# Editing an antibody against a TACK group endonuclease

The starting design is an antibody Fv that sits across helices and strands of an endonuclease from the TACK group.

Starting design: VH: EVQLLESGGGLVQPGGSLRLSCAASGFTISLEFMSWVRQAPGKGLEWVSTILRFSSRTYDAESVKGRFTISRDNSKNTLYLQMNSLRAEDTAVYYCAKPNYTFSTGGPGMIFPPWGQGTLVTVSS VL: QSALTQPRSVSGSPGQSVTISCTGTRSDVGLLEAVSWYQQHPGKAPKVIIYDVSTRPSGVPDRFSGSKSGNTASLTISGLQAEDEADYYCSASVRFKGLFGGGTKVTVL

Target, possibly one domain of the protein: MHGDTDARRDGVRAHHRIAERYPTIRWAFKWRDFMISGVPDGITDNFVYEFKTTKNRFLLNYMKPVAFTQADLYAHFFRRPMKRVQIYLRETGEILTWMEYADEENARSTLEKFREHKYIK

Structure prediction before any mutation:
């Protein structure tokens, strides 16, 4: 939480300054016996938008799967066919951008892993 | 900076098997779509197979479905194409590609460059 | 036959314009959501010259232009030059599956 809090504040500042602006909404979805809620960074008619930050290209290897999976989950729940993902590299100021079809199976498999982790602990 | 180097091509008899390799550098293969595209001598390009980001999920052309399997080894940053039950019509130069998706008013499109240099597979008695 | 139909060849004199068509032959979808065009010189790997129907990558001359109408995409080469003699392929995708046209040989007379 402590080191994470500093990185989280840096990410919030970058999000406010750099992220693209789209309408969004907080929503709760029932999935099996769970209640899953979230606020995507943006929602349009055709895509969900997710903005993430990370320090450098080494940490990008970890952030890219996280960002893409979160966008795939939002696309699944908000029933959007596509995702737009941006990752800001704080060390260099680079903005990496992807616009792709959402991966429905990645969303499904991620939800199943979450369910298994909860029961297995 | 992205570099792709195919290897493993050669002469093989009909019904035989062969595994192609593609060594990748300049990017992390597990984070990307990866594809095989082939070109028979004197013929056009044909998409063969694609493996999706972060996973082992794949899509294959109908002409190779059930016979060819795309895979990758993330620890070696290497893409593979296992080719079984080879036929004469599989004779081609096989290119390893890192496709990218683009988006405009026409929707998302797959673009195959960058390519490797290709490896020749010849299926002949 | 491929799912994308191109003429086998086209020709023109230097300075003229040639147009290559790429027509979808499948009935099941708006096939050409985004079309790309590849140029291939003999012995070389294909190079993308148009993507997203009409966008040129950096370094591609503006004499190359693309358009789409209905289920047909077109590549136009204006001000034809000798170096434009090559094979040209259209490409499309349906979600995660790729498609190529059969290719068109452009001859500069």
């Amino acid at each position: 939480m402590h080191g994470d809090t500093d990185a989280r504040r840096d990410g919030v500042r970058a999000h406010h300054r750099i992220a693209e602006r789209y309408p969004t909404i907080r929503w709760a979805f029932k999935w099996r016996d769970f209640m899953i809620s979230g606020v995507p960074d943006g929602i349009t008619d055709n895509f969900v938008y997710e903005f993430k930050t990370t320090k450098n290209r080494f940490l990008l290897n970890y952030m890219k799967p996280v960002a893409f999976t979160q966008a795939d989950l939002y696309a699944h729940f908000f029933r959007r066919p596509m995702k737009r993902v941006q990752i800001y590299l704080r060390e260099t100021g680079e903005i990496l951008t992807w616009m792709e079809y959402a991966d429905e199976e990645n969303a499904r498999s991620t939800l199943e892993k979450f369910r298994e982790h909860k029961y297995i602990k | 900076e992205v570099q792709l180097l195919e290897s493993g091509g050669g002469l093989v008899q009909p019904g035989g098997s062969l595994r192609l390799s593609c060594a990748a550098s300049g990017f992390t293969i597990s984070l990307e779509f990866m594809s095989w595209v082939r070109q028979a001598p004197g013929k056009g390009l044909e998409w063969v197979s694609t493996i999706l980001r972060f996973s082992s999920r794949t899509y294959d052309a109908e002409s190779v479905k059930g016979r060819f399997t795309i895979s990758r080894d993330n620890s070696k940053n290497t893409l593979y194409l296992q080719m079984n039950s080879l036929r004469a019509e599989d004779t081609a130069v096989y290119y390893c590609a890192k496709p990218n998706y683009t988006f405009s008013t026409g929707g998302p499109g797959m673009i195959f460059p960058p390519w490797g240099q290709g490896t020749l597979v010849t299926v002949s008695s | 036959q491929s799912a994308l139909t191109q003429p086998r060849s086209v020709s023109g004199s230097p300075g003229q314009s040639v147009t290559i068509s790429c027509t979808g032959t499948r009935s099941d979808v708006g096939l050409l959501e985004a079309v790309s065009w590849y140029q291939q010189h003999p012995g070389k790997a294909p190079k993308v010259i148009i993507y997203d129907v009409s966008t040129r990558p950096s370094g591609v001359p503006d004499r190359f232009s693309g358009s789409k109408s209905g289920n047909t995409a077109s590549l136009t080469i204006s001000g034809l030059q000798a170096e434009d003699e090559a094979d040209y392929y259209c490409s499309a995708s349906v979600r995660f599956k790729g498609l190529f046209g059969g290719g068109t040989k452009v001859t500069v007379l």

Every structure and binding outcome here is computed, with nothing measured. Numbering is sequential along the heavy chain (HC), light chain (LC) and target.

On the helical side, HC Leu31 and Phe54 cover a patch of target Asn61, Lys64, Pro65 and Phe68. Salt bridges join HC Glu32, Arg53 and Arg57 to target Lys64, Glu100 and Asp103, respectively. CDR-H3 lies over target strand residues Met82, Met99, Glu100 and Tyr101, the last of which also meets CDR-L3. Each step edits the best design so far, called the template.

## Step 1: HC F33W/R53K

Q: What do a larger CDR-H1 ring and a shorter CDR-H2 cation do together?

A: Predicted binding is far weaker. In the template, HC Phe33 rests on target Glu100, while HC Arg53 pairs with that glutamate and leans on target Phe68. The variant cannot be placed reliably, and the effects of its edits cannot be separated. The starting design remains the template.

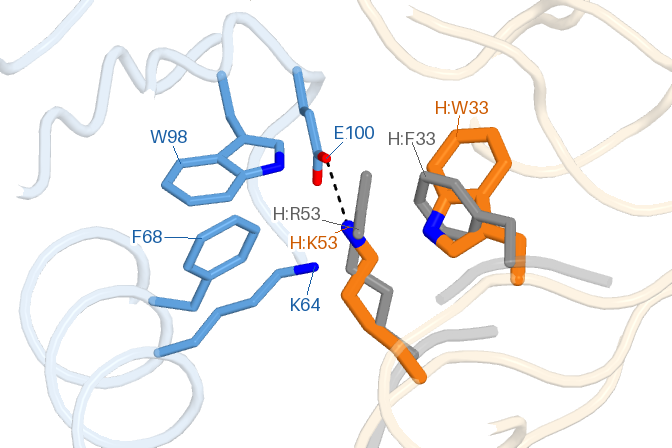
HC F33W/R53K near target Lys64, Phe68 and Glu100, with old side chains gray, new ones orange and target residues blue. Throughout, dashed lines are the polar contacts of just the one model drawn; the text counts only contacts that most of the models share.

## Step 2: HC T28I/Y101F/F103Y

Q: What happens when CDR-H1 gains an isoleucine and two CDR-H3 aromatics trade places?

A: The edits are computed to be favorable and enter the template. HC Thr28 only grazes target Asn61, whereas isoleucine settles against it, plausibly thanks to its larger nonpolar surface. HC Phe101 and Tyr103 keep their predecessors' contacts with target Glu100 and Met99, though the backbone hydrogen bond between HC Leu31 and target Lys64 disappears. No single edit can take the credit.

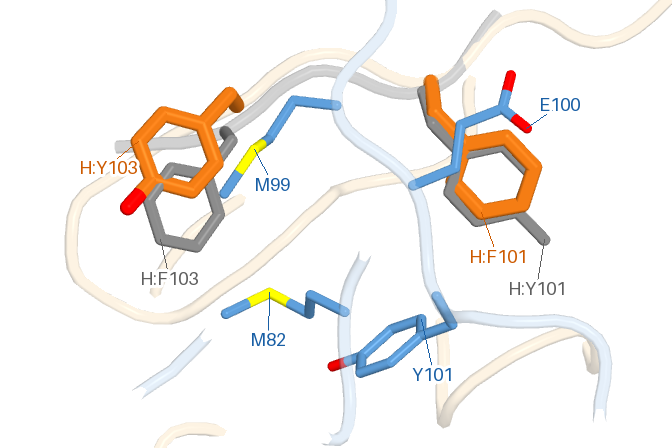
HC Y101F/F103Y beside target Met82, Met99, Glu100 and Tyr101.

## Step 3: HC F33H and LC R95V

Q: How do histidine in CDR-H1 and valine in CDR-L3 fare?

A: They are predicted to impair binding and are dropped. The more polar HC His33 hardly reaches target Glu100, where phenylalanine sits snugly, while LC Val95 still contacts target Tyr101. The binder shifts, and HC Leu31 regains its hydrogen bond to target Lys64. Looser packing at HC position 33 is a plausible cause, but valine may contribute.

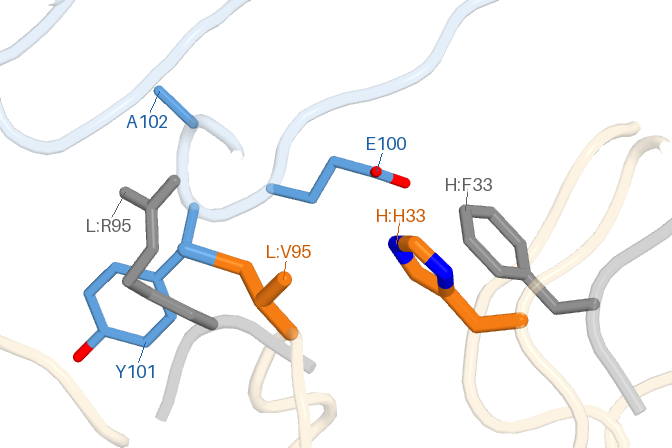
HC F33H and LC R95V near target Glu100, Tyr101 and Ala102, with the old binder laid onto the new pose.

## Step 4: HC R53Q and LC R95T

Q: What if two arginines become neutral and polar?

A: Predicted binding is much weaker, so the template stands. Glutamine cannot reproduce the salt bridge from HC Arg53 to target Glu100, and threonine offers less reach than LC Arg95 toward target Tyr101. With no dependable pose, these explanations remain inferences.

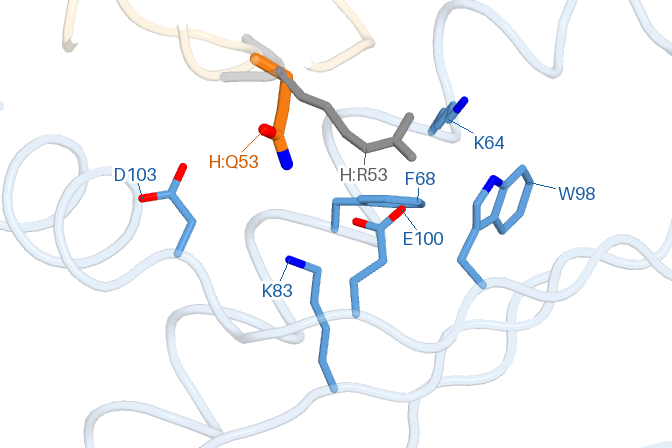
HC R53Q laid onto the earlier pose, near target Lys64, Phe68 and Glu100.

## Step 5: LC R95K

Q: Does it matter which cation occupies this CDR-L3 position?

A: Predicted binding is essentially unchanged. Lysine lies against target Tyr101 as arginine does, suggesting that either long side chain can supply the contact. The template keeps arginine.

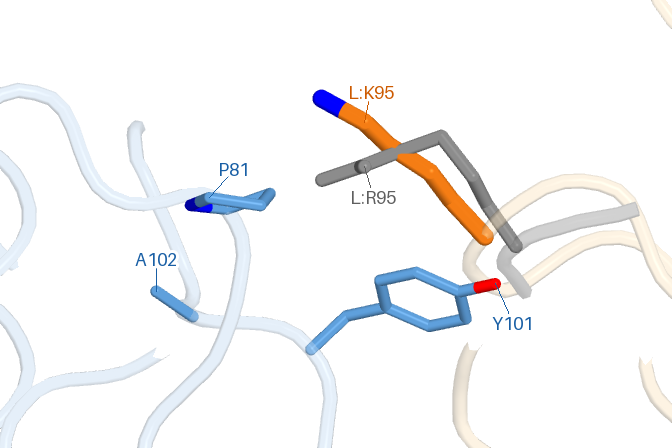
LC R95K beside target Pro81, Tyr101 and Ala102.

## Step 6: HC L52Y/F54M/Y103V

Q: What comes of adding one aromatic ring and removing two across CDR-H2 and CDR-H3?

A: The combination is computed to be highly unfavorable and is discarded. In the template, HC Leu52 skims target Asp103, HC Phe54 covers target Pro65 and Phe68, and HC Tyr103 meets target Met99. Lost ring packing or crowding by the new tyrosine could be responsible, but no trustworthy complex emerges to distinguish them.

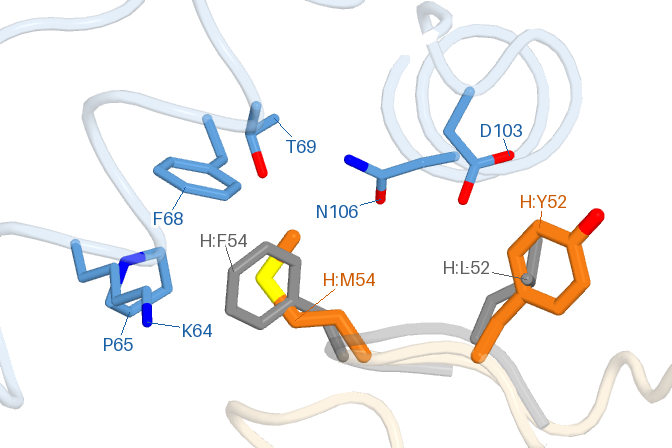
HC L52Y/F54M near target Pro65, Phe68 and Asp103.

## Step 7: HC F54Y

Q: How much difference does one hydroxyl make in CDR-H2?

A: It is predicted to impair binding severely, and phenylalanine stays. HC Phe54 faces target Pro65 and Phe68, nonpolar rings that suit a plain aromatic partner. The variant has no reliable pose, perhaps because the hydroxyl lacks room or would be buried without a hydrogen bond.

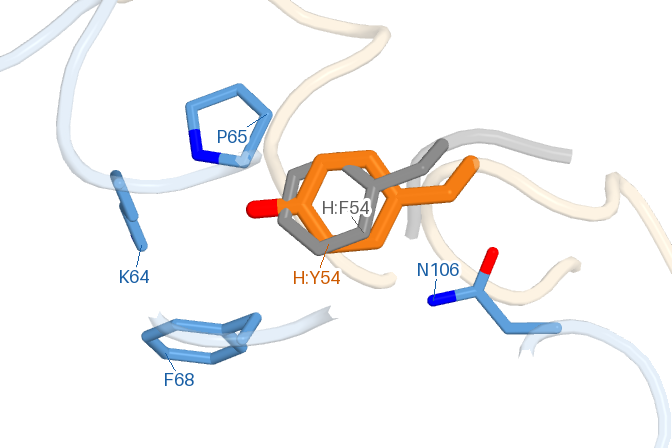
HC F54Y beside target Lys64, Pro65, Phe68 and Asn106.

## Step 8: HC I28V/F33L/R53P

Q: How do three smaller side chains perform in CDR-H1 and CDR-H2?

A: Predicted binding is far weaker, and none is kept. The original residues contact target Asn61, Glu100 and Phe68, while the variant's placement is uncertain. Proline removes the charge that pairs with target Glu100 and may distort CDR-H2, although the other edits could also cost packing.

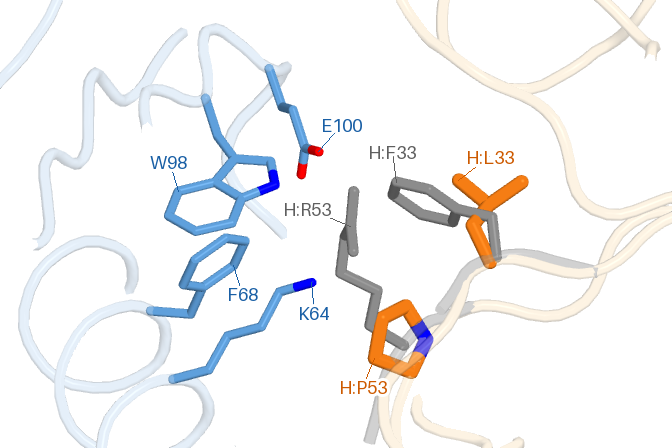
HC F33L/R53P laid onto the earlier pose, near target Lys64, Phe68 and Glu100.

## Step 9: HC P108L

Q: What does leucine do in place of a CDR-H3 proline?

A: Predicted binding is stronger, and the edit joins the template. Proline touches target Met82, Glu100 and Tyr101; leucine keeps these and reaches target Met99 too. HC Phe101 also gains contact with target Tyr101. A longer hydrophobic side chain probably fills this methionine-rich surface more fully.

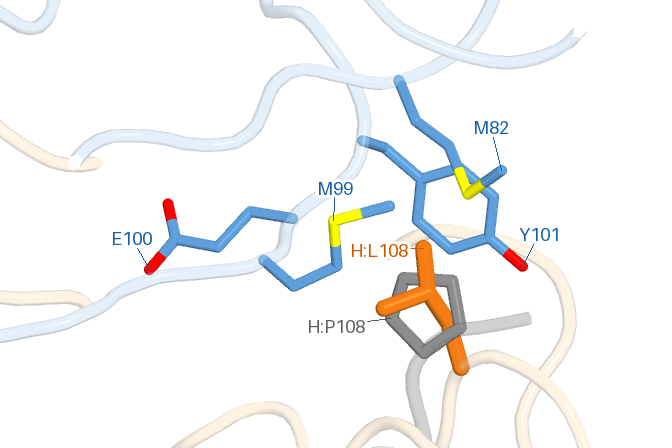
HC P108L beside target Met82, Met99, Glu100 and Tyr101.

## Step 10: HC L31N

Q: What if a CDR-H1 leucine becomes an amide of similar size?

A: The edit is computed to be roughly neutral, so leucine stays. Leucine rests on target Asn61 and Pro65. Asparagine keeps the proline contact and hydrogen-bonds to the backbone of target Asn61, while the starting salt bridge between HC Arg57 and target Asp103 reappears. The polar gains may offset the lost packing.

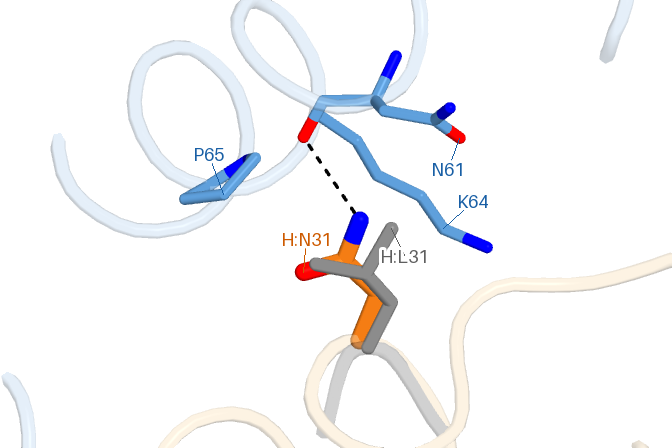
HC L31N beside target Asn61, Lys64 and Pro65.

## Step 11: HC L31F/F101Y/Y103N

Q: What follows from a bulkier CDR-H1 and a more polar CDR-H3?

A: These edits are predicted to impair binding greatly and are set aside. In the template, HC Leu31 meets target Asn61 and Pro65, while HC Phe101 and Tyr103 cover target Met99 through Tyr101. No convincing pose remains. Crowding at the helix and losing the ring over target Met99 are both possible causes.

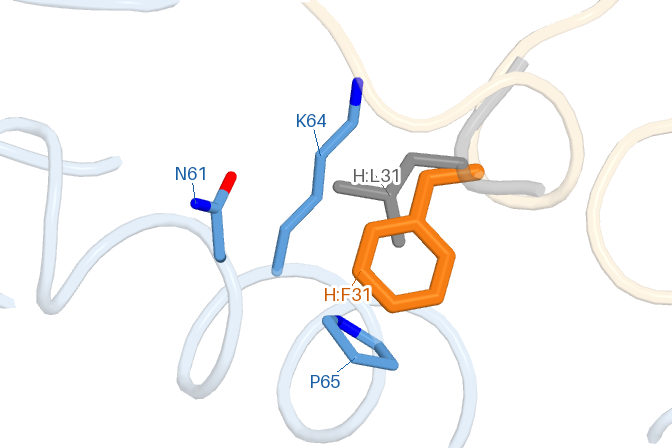
HC L31F beside target Asn61, Lys64 and Pro65.

## Step 12: HC R53K

Q: How does this CDR-H2 lysine behave on its own?

A: It is computed to be strongly unfavorable, so arginine remains. HC Arg53 bridges to target Glu100 and lies on target Phe68, despite the nearby positive charge of target Lys64. Lysine keeps the charge yet yields no dependable complex, suggesting that arginine's reach and flat guanidinium group matter. This edit could also account for step 1.

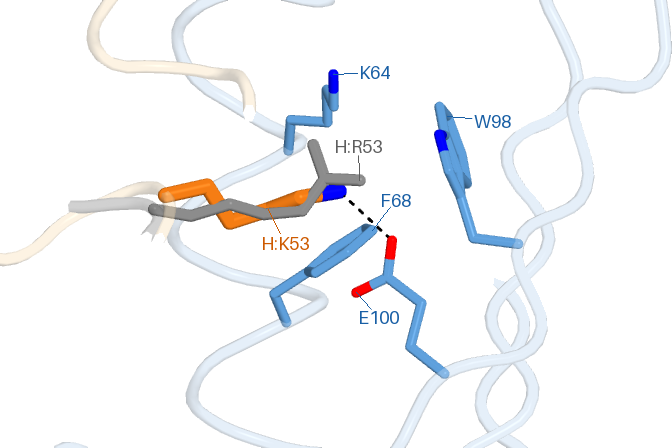
HC R53K beside target Lys64, Phe68, Trp98 and Glu100.

## Step 13: HC E32Q

Q: What happens when a CDR-H1 acid becomes its amide?

A: Predicted binding is much weaker, and glutamate is retained. HC Glu32 forms a salt bridge with target Lys64. Glutamine has nearly the same shape, yet the variant cannot be positioned with confidence, which points to the negative charge as the important feature.

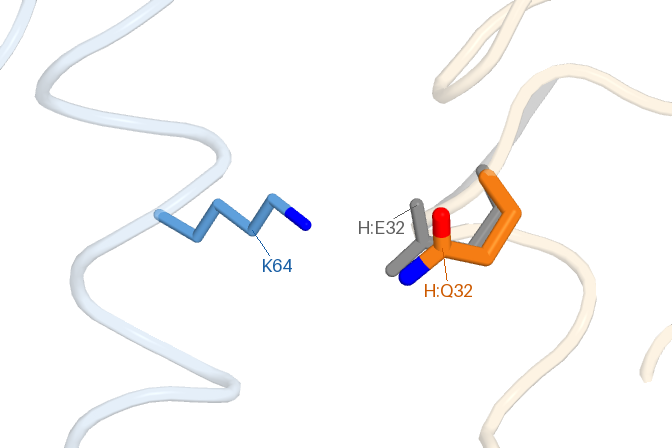
HC E32Q laid onto the earlier pose, beside target Lys64.

## Step 14: HC L108R

Q: How does a long, charged side chain fare at this CDR-H3 position?

A: Arginine is predicted to impair binding sharply, and the template keeps leucine. Where leucine spans target Met82 and Met99 through Tyr101, arginine merely brushes that tyrosine. HC Phe101 loses contact with it too, although HC Leu31 recovers its hydrogen bond to target Lys64. The largely nonpolar patch probably accommodates a charge poorly.

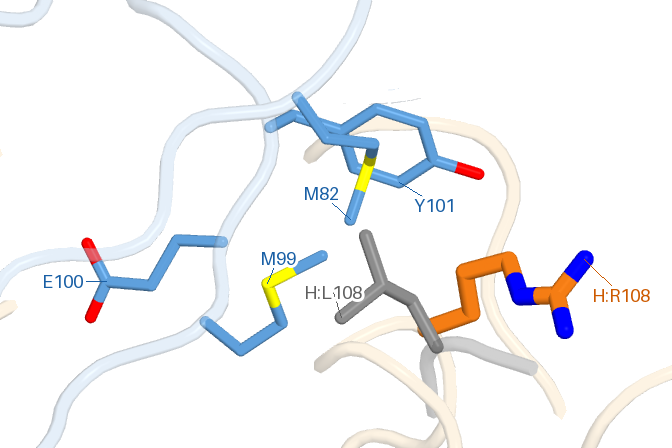
HC L108R beside target Met82, Met99, Glu100 and Tyr101.

## Step 15: HC P113D and LC F96Y

Q: What do aspartate in CDR-H3 and tyrosine in CDR-L3 bring?

A: Together they are predicted to improve binding, and both are carried forward. LC Tyr96 rests on target Tyr101 just as phenylalanine does, and HC position 113 makes no consistent target contact before or after. HC Arg57 regains its salt bridge to target Asp103, but that also happens in step 10 without a net gain. The contacts leave this improvement unexplained.

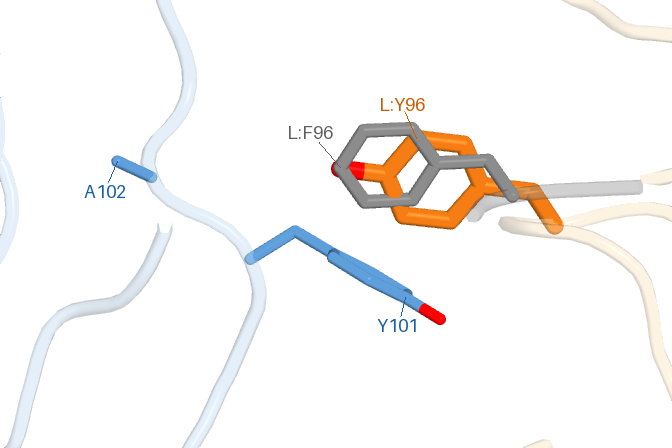
LC F96Y beside target Tyr101 and Ala102.

## The resulting design

The best design overall carries HC T28I/Y101F/F103Y/P108L/P113D and LC F96Y. Its predicted binding is far stronger than the starting design's, and its interface is modelled with confidence.

Final design: VH: EVQLLESGGGLVQPGGSLRLSCAASGFIISLEFMSWVRQAPGKGLEWVSTILRFSSRTYDAESVKGRFTISRDNSKNTLYLQMNSLRAEDTAVYYCAKPNFTYSTGGLGMIFDPWGQGTLVTVSS VL: QSALTQPRSVSGSPGQSVTISCTGTRSDVGLLEAVSWYQQHPGKAPKVIIYDVSTRPSGVPDRFSGSKSGNTASLTISGLQAEDEADYYCSASVRYKGLFGGGTKVTVL

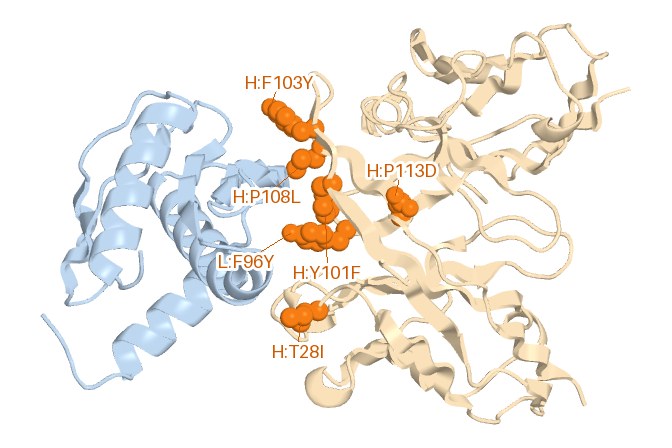
The whole final complex, with the target pale blue, the binder pale orange and side chains that differ from the start as orange spheres.

## What this target wants

Around the target helix, the predictions favor precise chemistry: a negative charge at HC 32 for target Lys64, arginine at HC 53 for target Glu100 and Phe68, and phenylalanine at HC 54 against target Pro65 and Phe68. Even close substitutes (glutamine, lysine and tyrosine, respectively) are computed to be very costly.

Over the strands, they favor hydrophobic coverage, most clearly leucine at HC 108 against target Met82, Met99 and Tyr101. HC Ile28, Phe33, Phe101, Tyr103 and Asp113 and LC Tyr96 belong to the preferred design, but their support comes only from combined edits. There is some freedom at HC 31, which accepts leucine or asparagine, and at LC 95, which accepts arginine or lysine.

Overall, the predictions favor extending nonpolar contact over the target methionines while avoiding a positive charge at HC 108, a hydroxyl at HC 54, or any disturbance of the salt bridges to target Lys64 and Glu100.